Edits to an antibody Fv against a CPXCG motif-containing protein

The target was a CPXCG motif-containing cysteine-rich protein from Gammaproteobacteria.

Target sequence: MTAQGLQESSVYCPYCGESISVLLNPEDVGLDYIEDCQVCCRPIEFRLREQAGGWLEAEVRSDVE

Starting Fv, numbered sequentially along each chain: VH: EVQLQQSGPELVKPGASVKMSCKASGYTFTDYFSHWVKQKPGQGLEWIGFIDPETDYTKYNEKFKGKATLTSDKSSSTAYMELSSLTSKDSAVYYCARDDFGKGALAYWGQGTTLTVSS VL: DVLMTQTPLSLPVSLGDQASISCRSSQSSVSSNRNNLLEWYLQKPGQSPKLLIYKISNRDSGVPDRFSGSGSGTDFTLKISRVEAEDLGVYYCFQPGSRPSTFGGGTKLEIK

Predicted structure:
Amino acid sequence: MTAQGLQESSVYCPYCGESISVLLNPEDVGLDYIEDCQVCCRPIEFRLREQAGGWLEAEVRSDVE
Amino acid sequence: EVQLQQSGPELVKPGASVKMSCKASGYTFTDYFSHWVKQKPGQGLEWIGFIDPETDYTKYNEKFKGKATLTSDKSSSTAYMELSSLTSKDSAVYYCARDDFGKGALAYWGQGTTLTVSS
Amino acid sequence: DVLMTQTPLSLPVSLGDQASISCRSSQSSVSSNRNNLLEWYLQKPGQSPKLLIYKISNRDSGVPDRFSGSGSGTDFTLKISRVEAEDLGVYYCFQPGSRPSTFGGGTKLEIK
């Protein structure tokens, strides 16, 4: 059994607005995780959904309290 | 206000199947994942899996593959769990829970459904 | 699977005491460019579990400030600065950051 490879995608950073490239792992579907923005270094919150056909879609939000 | 109303207690015989429900209110059902958790009497908690009601994607704890089947019905805002081939080891309280993106993975809990499997 | 080990299993206290509960994970969830995640839940007798702490140290809405979470890597702690009667029950740590998501075995906070 082989693991599905990472998918490259783009999201807009909720802090700085830059379009950034991200790598999405199908094993992370349903996990909430945090990765820093490559541009502004602020922590982006991620949630992945798996769509029909198997491609991954990322929902992002800022960690604003 | 977020509420998860679970179906009532179940008393079943070994070998049967049971389908329990978790009716959501106070939020858009398809925007959040529904999780299921098992608690045997006097014991701790075990994560069973989740369903994404928007896409019907499911992910299971390997321990529960073949035992639990998660489904949902968008029109009634209800998540379901079916447990098959019941044995006394399946006697437990089963909770549904909703995530809260950006906060806790199990931020809101139902009241639990007690399943008793007796010969 | 990430194994979550809680100590102690039972923690008898007097009201007003400080309490400290430990949770250790078998592996770190910061294996890449990710922040670590850990949650704490309280289950009072006859009730469903309730979220207390998310993201290691953030209190959920309505949780008193006598509860604090801390930790990093594989070692995490929940502290209660002055135990009150409503704090009694079983505390569970939970890692939501890798599948299968796993609970610790629980720590029962009870009166001496």
């Amino acid at each position: 059994m082989t693991a599905q490879g990472l998918q490259e995608s783009s999201v807009y950073c909720p802090y700085c607005g830059e379009s950034i490239s991200v790598l999405l792992n199908p094993e992370d579907v349903g996990l909430d995780y945090i990765e820093d923005c490559q541009v502004c270094c602020r922590p982006i919150e991620f949630r992945l959904r798996e769509q029909a056909g198997g491609w991954l879609e990322a929902e992002v939000r800022s960690d604003v309290e | 206000e977020v509420q998860l109303q679970q179906s009532g207690p179940e008393l079943v015989k070994p070998g049967a199947s049971v389908k329990m429900s978790c009716k959501a209110s106070g939020y858009t059902f398809t925007d959040y994942f529904s999780h299921w958790v098992k608690q045997k009497p006097g014991q701790g908690l075990e994560w069973i899996g989740f369903i994404d009601p928007e896409t019907d994607y499911t992910k299971y704890n390997e321990k529960f593959k073949g035992k639990a089947t998660l489904t949902s019905d968008k029109s009634s805002s209800t998540a379901y769990m079916e447990l098959s081939s019941l044995t006394s080891k399946d006697s437990a309280v089963y909770y549904c829970a909703r995530d809260d993106f950006g906060k806790g993975a199990l931020a809101y809990w139902g009241q639990g459904t007690t399943l008793t499997v007796s010969s | 699977d990430v194994l979550m080990t809680q100590t102690p299993l039972s923690l008898p206290v007097s009201l007003g005491d400080q309490a400290s509960i430990s949770c250790r994970s078998s592996q770190s969830s910061v294996s890449s460019n990710r922040n670590n995640l850990l949650e704490w839940y309280l289950q009072k007798p006859g009730q469903s579990p309730k979220l207390l702490i998310y993201k290691i140290s953030n209190r959920d809405s309505g949780v008193p400030d006598r509860f604090s979470g801390s930790g990093s890597g594989t070692d995490f702690t929940l502290k209660i600065s002055r135990v009150e009667a409503e704090d009694l029950g079983v505390y569970y740590c939970f890692q939501p950051g890798s599948r299968p998501s796993t609970f610790g075995g629980g720590t029962k906070l009870e009166i001496k």

All structures were computed, and every effect on binding is a prediction rather than a measurement.

Step 1. Leucine went in place of VH Phe33 and tyrosine in place of VL Lys55. The phenylalanine had rested against target Gly30, Arg47 and Arg49, while the lysine had touched target Ile34 and formed salt bridges with Glu45 and Asp63. The pair lowered predicted affinity, so the starting design remained the baseline. No reliable bound structure emerged, and losing either the ring or the salt bridges could have been responsible.

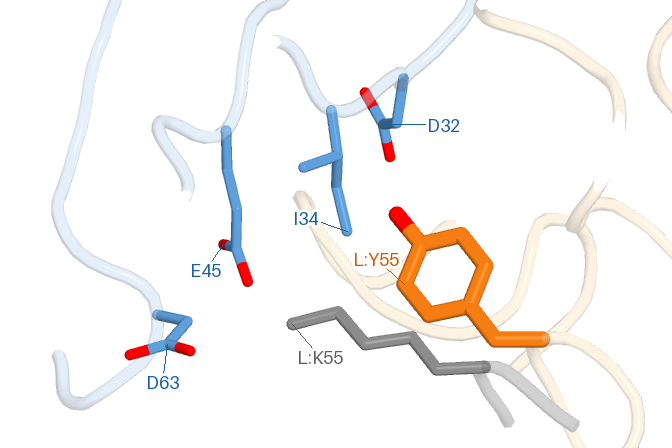
Tyrosine in place of VL Lys55 near target Ile34, Glu45 and Asp63, with the old side chain gray, the new one orange and target residues blue. Here and below, any dashes link polar atoms that lie close in one sampled model; the text counts only contacts that most of the models share.

Step 2. Tyrosine went in place of VH Asp52, which had formed a salt bridge with target Arg49, and glutamate in place of VH Gly102, which had grazed target Asp32, Glu45 and Arg61. Compared with the baseline, the variant showed a large loss of predicted affinity and was dropped. It could not be placed on the target with confidence. A broken salt bridge and a new carboxylate near acidic residues were both plausible causes.

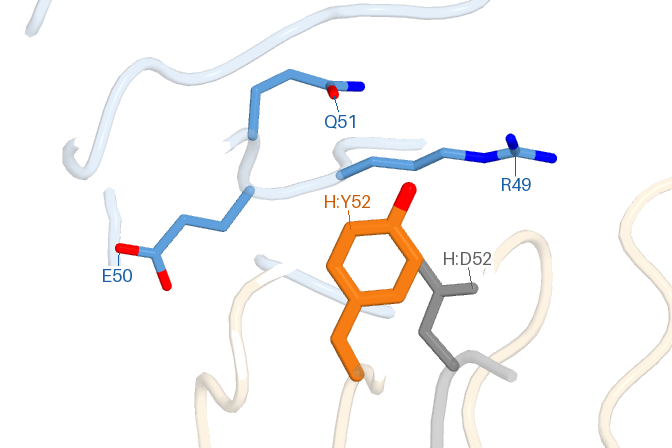
Tyrosine in place of VH Asp52, with target Arg49, Glu50 and Gln51.

Step 3. Tryptophan went in place of both VH Phe101 and VL Arg34. The phenylalanine had lain against target Asp32 and the strand segments Glu45 to Arg47 and Glu59 to Arg61. The arginine had paired with target Asp28 and Glu35 and touched Tyr33. This variant was predicted to bind much like the baseline and was not kept. VH Trp101 retained most of the packing, and VL Trp34 met target Leu31 and hydrogen-bonded to Asp28, suggesting room for a large ring at both sites.

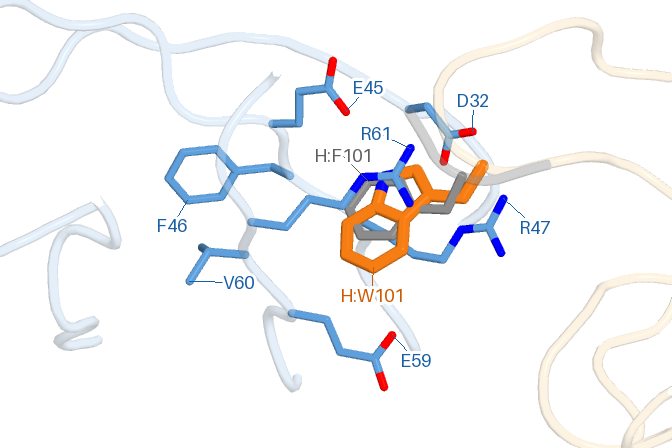
Tryptophan in place of VH Phe101, with target Asp32, Glu45 to Arg47 and Glu59 to Arg61.

Step 4. Lysine went in place of VL Gly97, a CDR-L3 residue that had only brushed target Leu31. Binding was expected to be neither stronger nor weaker, and the baseline stood. The lysine leaned on Leu31, while VL Arg34 traded its salt bridge with target Glu35 for one with Asp36, apparently an even exchange.

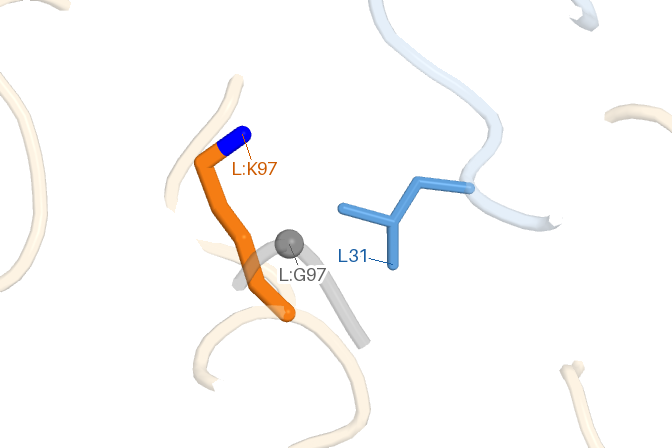
Lysine in place of VL Gly97, with target Leu31.

Step 5. Valine went in place of VL Arg34, the CDR-L1 partner of target Asp28, Tyr33 and Glu35. The edit left predicted binding on par with the baseline and was not adopted. Valine touched target Leu31, and VL Asn33 took up contact with Tyr33. The arginine's salt bridges therefore seemed dispensable in this background.

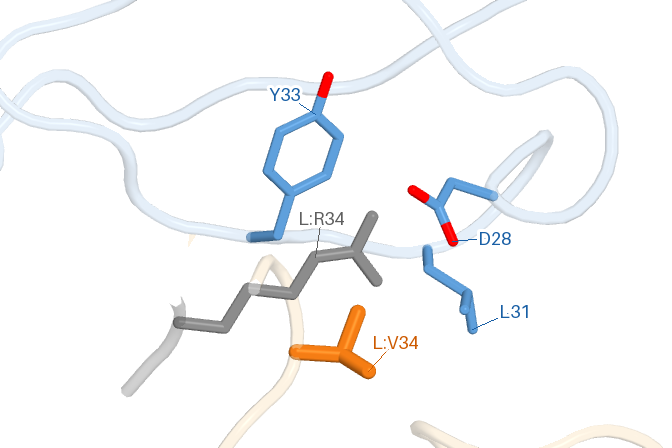
Valine in place of VL Arg34, with target Asp28, Leu31 and Tyr33 and the old binder overlaid on the new pose.

Step 6. Arginine went in place of VH Glu54, which had formed a salt bridge with target Arg49, and asparagine in place of VH Asp100, which had just reached target Asp32. The pair appeared beneficial to modeled binding and entered the baseline. VH Arg54 lay against Arg49 despite their like charges and paired with target Glu59, whereas VH Asn100 made no lasting contact. Shedding negative charge near an acidic target may have helped, though neither edit was tested alone.

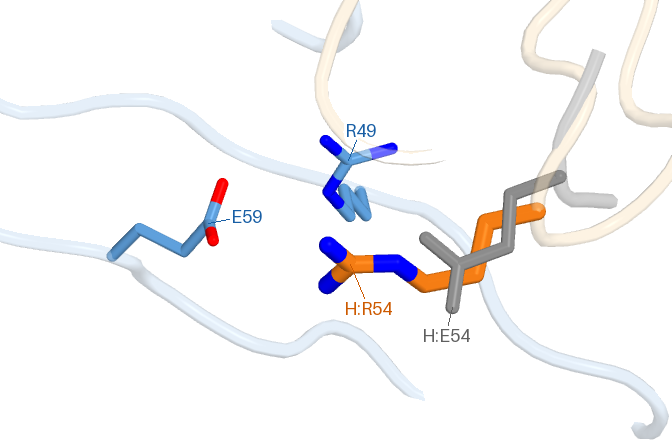
Arginine in place of VH Glu54, with target Arg49 and Glu59.

Step 7. Valine went in place of VL Arg34, by then paired with target Asp28 and resting on Leu31, and leucine in place of VL Gly97, which had skimmed the same Leu31. Together they reduced predicted affinity and were discarded. Valine met target Tyr33, but leucine hardly reached Leu31. Since valine alone had been tolerated, the leucine's bulk or the changed baseline may have made the difference.

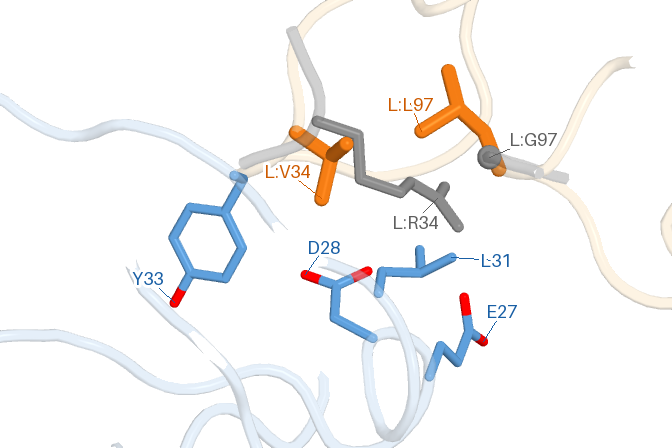
Valine in place of VL Arg34 and leucine in place of VL Gly97, with target Glu27, Asp28, Leu31 and Tyr33.

Step 8. Phenylalanine went in place of VL Leu38, a CDR-L1 residue without persistent target contact. Relative to the baseline, the variant showed a gain in predicted affinity and was carried forward. The ring also stayed off the target, so contacts did not explain the gain.

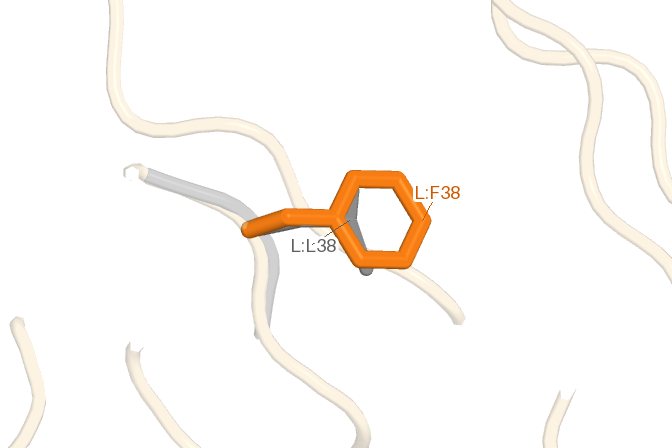
Phenylalanine in place of VL Leu38, with no target residue near enough to draw.

Step 9. Glutamine went in place of VH Tyr32, which had lightly touched target Arg47, Arg49 and Arg61, and leucine in place of VL Val30, which had made no stable contact. The variant was a stronger predicted binder and became the baseline. VH Gln32 hydrogen-bonded to Arg47 as VH Asp31 lost its backbone bond there, and VL Leu30 remained out of contact. VL Asn33 gained a hydrogen bond to target Asp28, and VL Arg34 a backbone-to-backbone bond with target Ile34. Either loop's rearrangement could have accounted for the gain.

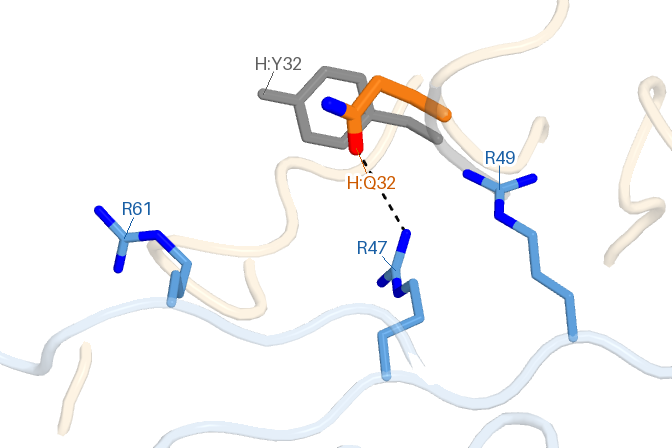
Glutamine in place of VH Tyr32, with target Arg47, Arg49 and Arg61.

Step 10. Glutamine went in place of VH Phe101, the CDR-H3 ring spanning target Asp32 and the strands bearing Arg47 and Arg61. The modeling gave reason to expect far weaker binding, and phenylalanine stayed. Glutamine hydrogen-bonded to Arg61 but touched only the two arginines. A flexible polar side chain probably could not replace the broad surface that phenylalanine or tryptophan offered.

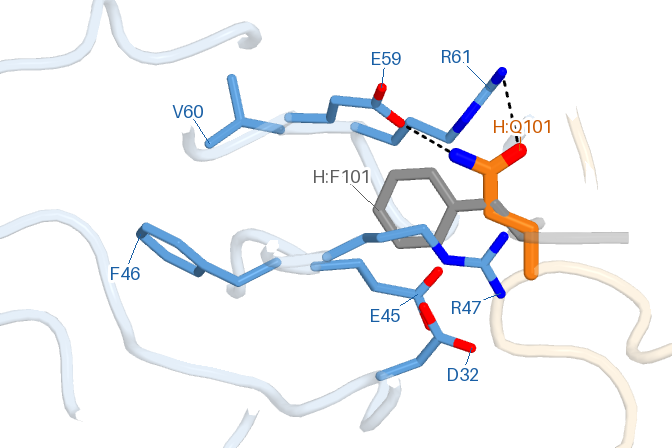
Glutamine in place of VH Phe101, with target Asp32, Glu45 to Arg47 and Glu59 to Arg61.

Step 11. Leucine went in place of VH Ala107, which had no regular target contact, and histidine in place of VL Arg34, which had held target Ile34 by the backbone and Asp36 by a salt bridge. The pair made predicted binding inferior to the baseline and was set aside. Histidine engaged target Leu31 and Tyr33 instead, and VL Asn33 lost its bond to target Asp28. That shift may have been costly, although the leucine could also have contributed.

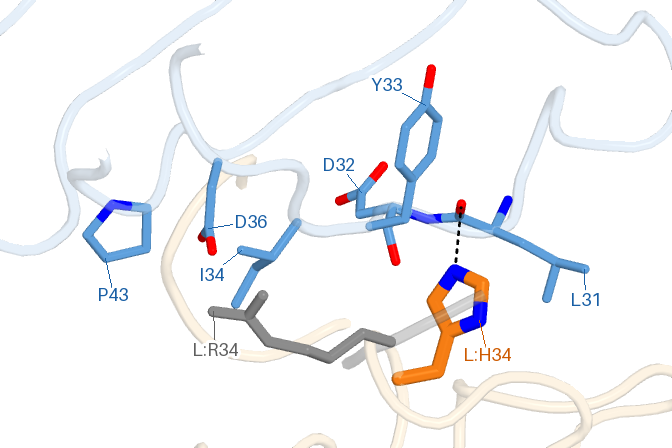
Histidine in place of VL Arg34, with target Leu31, Tyr33, Ile34 and Asp36.

Step 12. Methionine went in place of VH Ser34, a CDR-H1 residue with no sustained target contact. The edit appeared inconsequential for predicted binding and was not retained. Methionine likewise stayed clear of the target, which may explain the indifference.

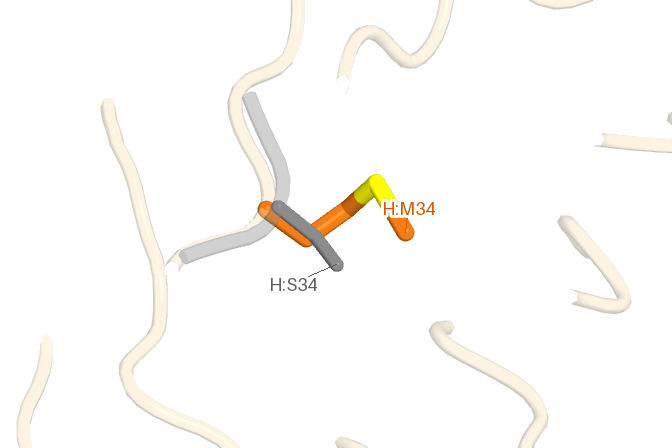
Methionine in place of VH Ser34, with no target residue near enough to draw.

Step 13. Asparagine went in place of VL Ser31, which had no firm target contact, and histidine in place of VL Arg34, the partner of target Ile34 and Asp36. These edits lowered computed affinity, leaving the baseline unchanged. The new asparagine found no partner, histidine rested only on target Leu31, and VL Asn33 again released target Asp28. The resemblance to step 11 implicated histidine without isolating it.

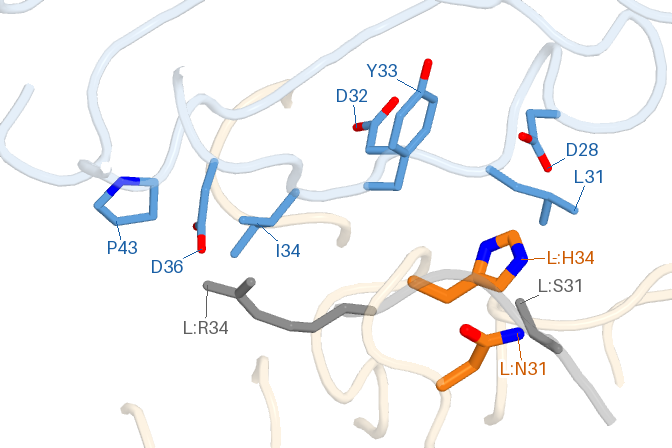
Histidine in place of VL Arg34 and asparagine in place of VL Ser31, with target Asp28, Leu31, Ile34 and Asp36.

Step 14. Arginine went in place of VH Asp52, the CDR-H2 residue paired with target Arg49. Against the baseline, the variant showed a large loss of predicted affinity and was rejected. No dependable pose was obtained. Both this edit and the earlier tyrosine removed the carboxylate facing Arg49, and arginine probably added repulsion.

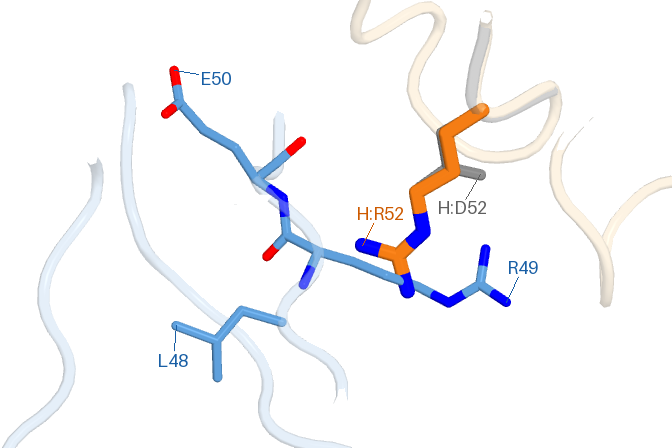
Arginine in place of VH Asp52, overlaid on the earlier design's pose, with target Leu48, Arg49 and Glu50.

Step 15. Histidine went in place of VH Lys103 and glycine in place of VH Ala105, CDR-H3 positions without consistent target contact. The variant was a weaker predicted binder than the baseline and was not kept. Neither new residue engaged the target, but the bonds from VH Lys59 to target Val29 and from VL Arg34 to target Ile34 disappeared as CDR-L1 changed partners. An indirect effect through CDR-H3 shape or flexibility was possible.

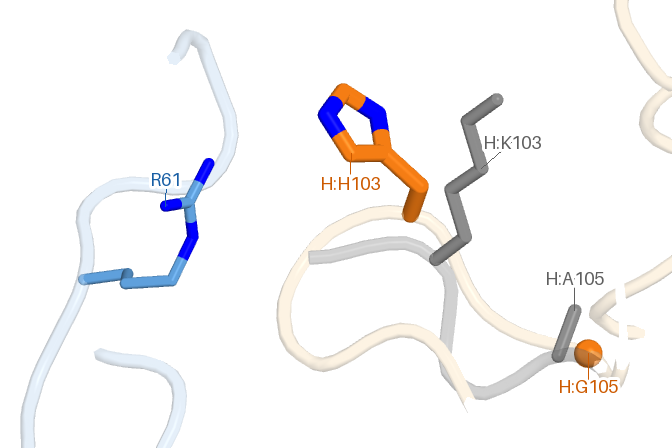
Histidine in place of VH Lys103 and glycine in place of VH Ala105, with target Arg61.

The best design was the baseline reached at step 9, carrying VH Gln32, Arg54 and Asn100 with VL Leu30 and Phe38. It was predicted to bind far better than the start, and its interface was modeled with moderate confidence.

Final sequence: VH: EVQLQQSGPELVKPGASVKMSCKASGYTFTDQFSHWVKQKPGQGLEWIGFIDPRTDYTKYNEKFKGKATLTSDKSSSTAYMELSSLTSKDSAVYYCARDNFGKGALAYWGQGTTLTVSS VL: DVLMTQTPLSLPVSLGDQASISCRSSQSSLSSNRNNLFEWYLQKPGQSPKLLIYKISNRDSGVPDRFSGSGSGTDFTLKISRVEAEDLGVYYCFQPGSRPSTFGGGTKLEIK

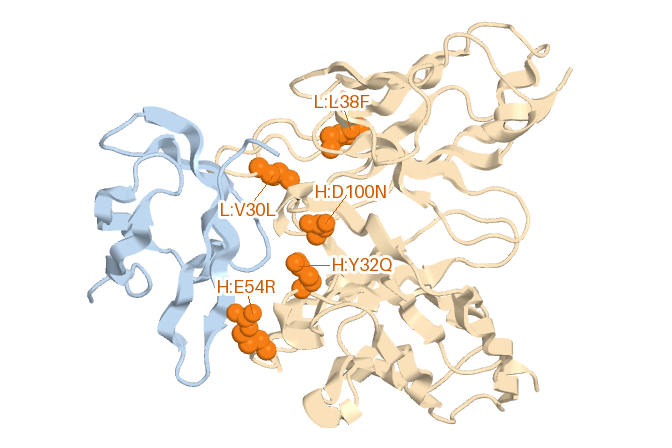
The final complex, with the target pale blue, the binder pale orange and side chains that differ from the start as orange spheres.

The predictions most clearly favored a large aromatic at VH 101, lying across the target's strands, and aspartate at VH 52, facing target Arg49. Target Arg47 was met by a salt bridge from VH Asp99, a hydrogen bond from VH Gln32 and the ring of VH Phe33, none of them tested alone. Arginine at VH 54 and asparagine at VH 100 were jointly preferred to the original acids, although the bridge to target Glu59 was absent from the final model.

In VL, the predictions favored phenylalanine at 38 despite its lack of target contact. VL Arg34 was replaceable early but seemed worth keeping in later designs, where it came to hold target Ile34 and Asp36. The clearest things to avoid were glutamine at VH 101 and loss of the acid at VH 52. On the weaker evidence of paired edits, the predictions also discouraged histidine at VL 34, removing VL Lys55 from beside target Glu45, and assuming that CDR-H3 residues away from the target were free to change.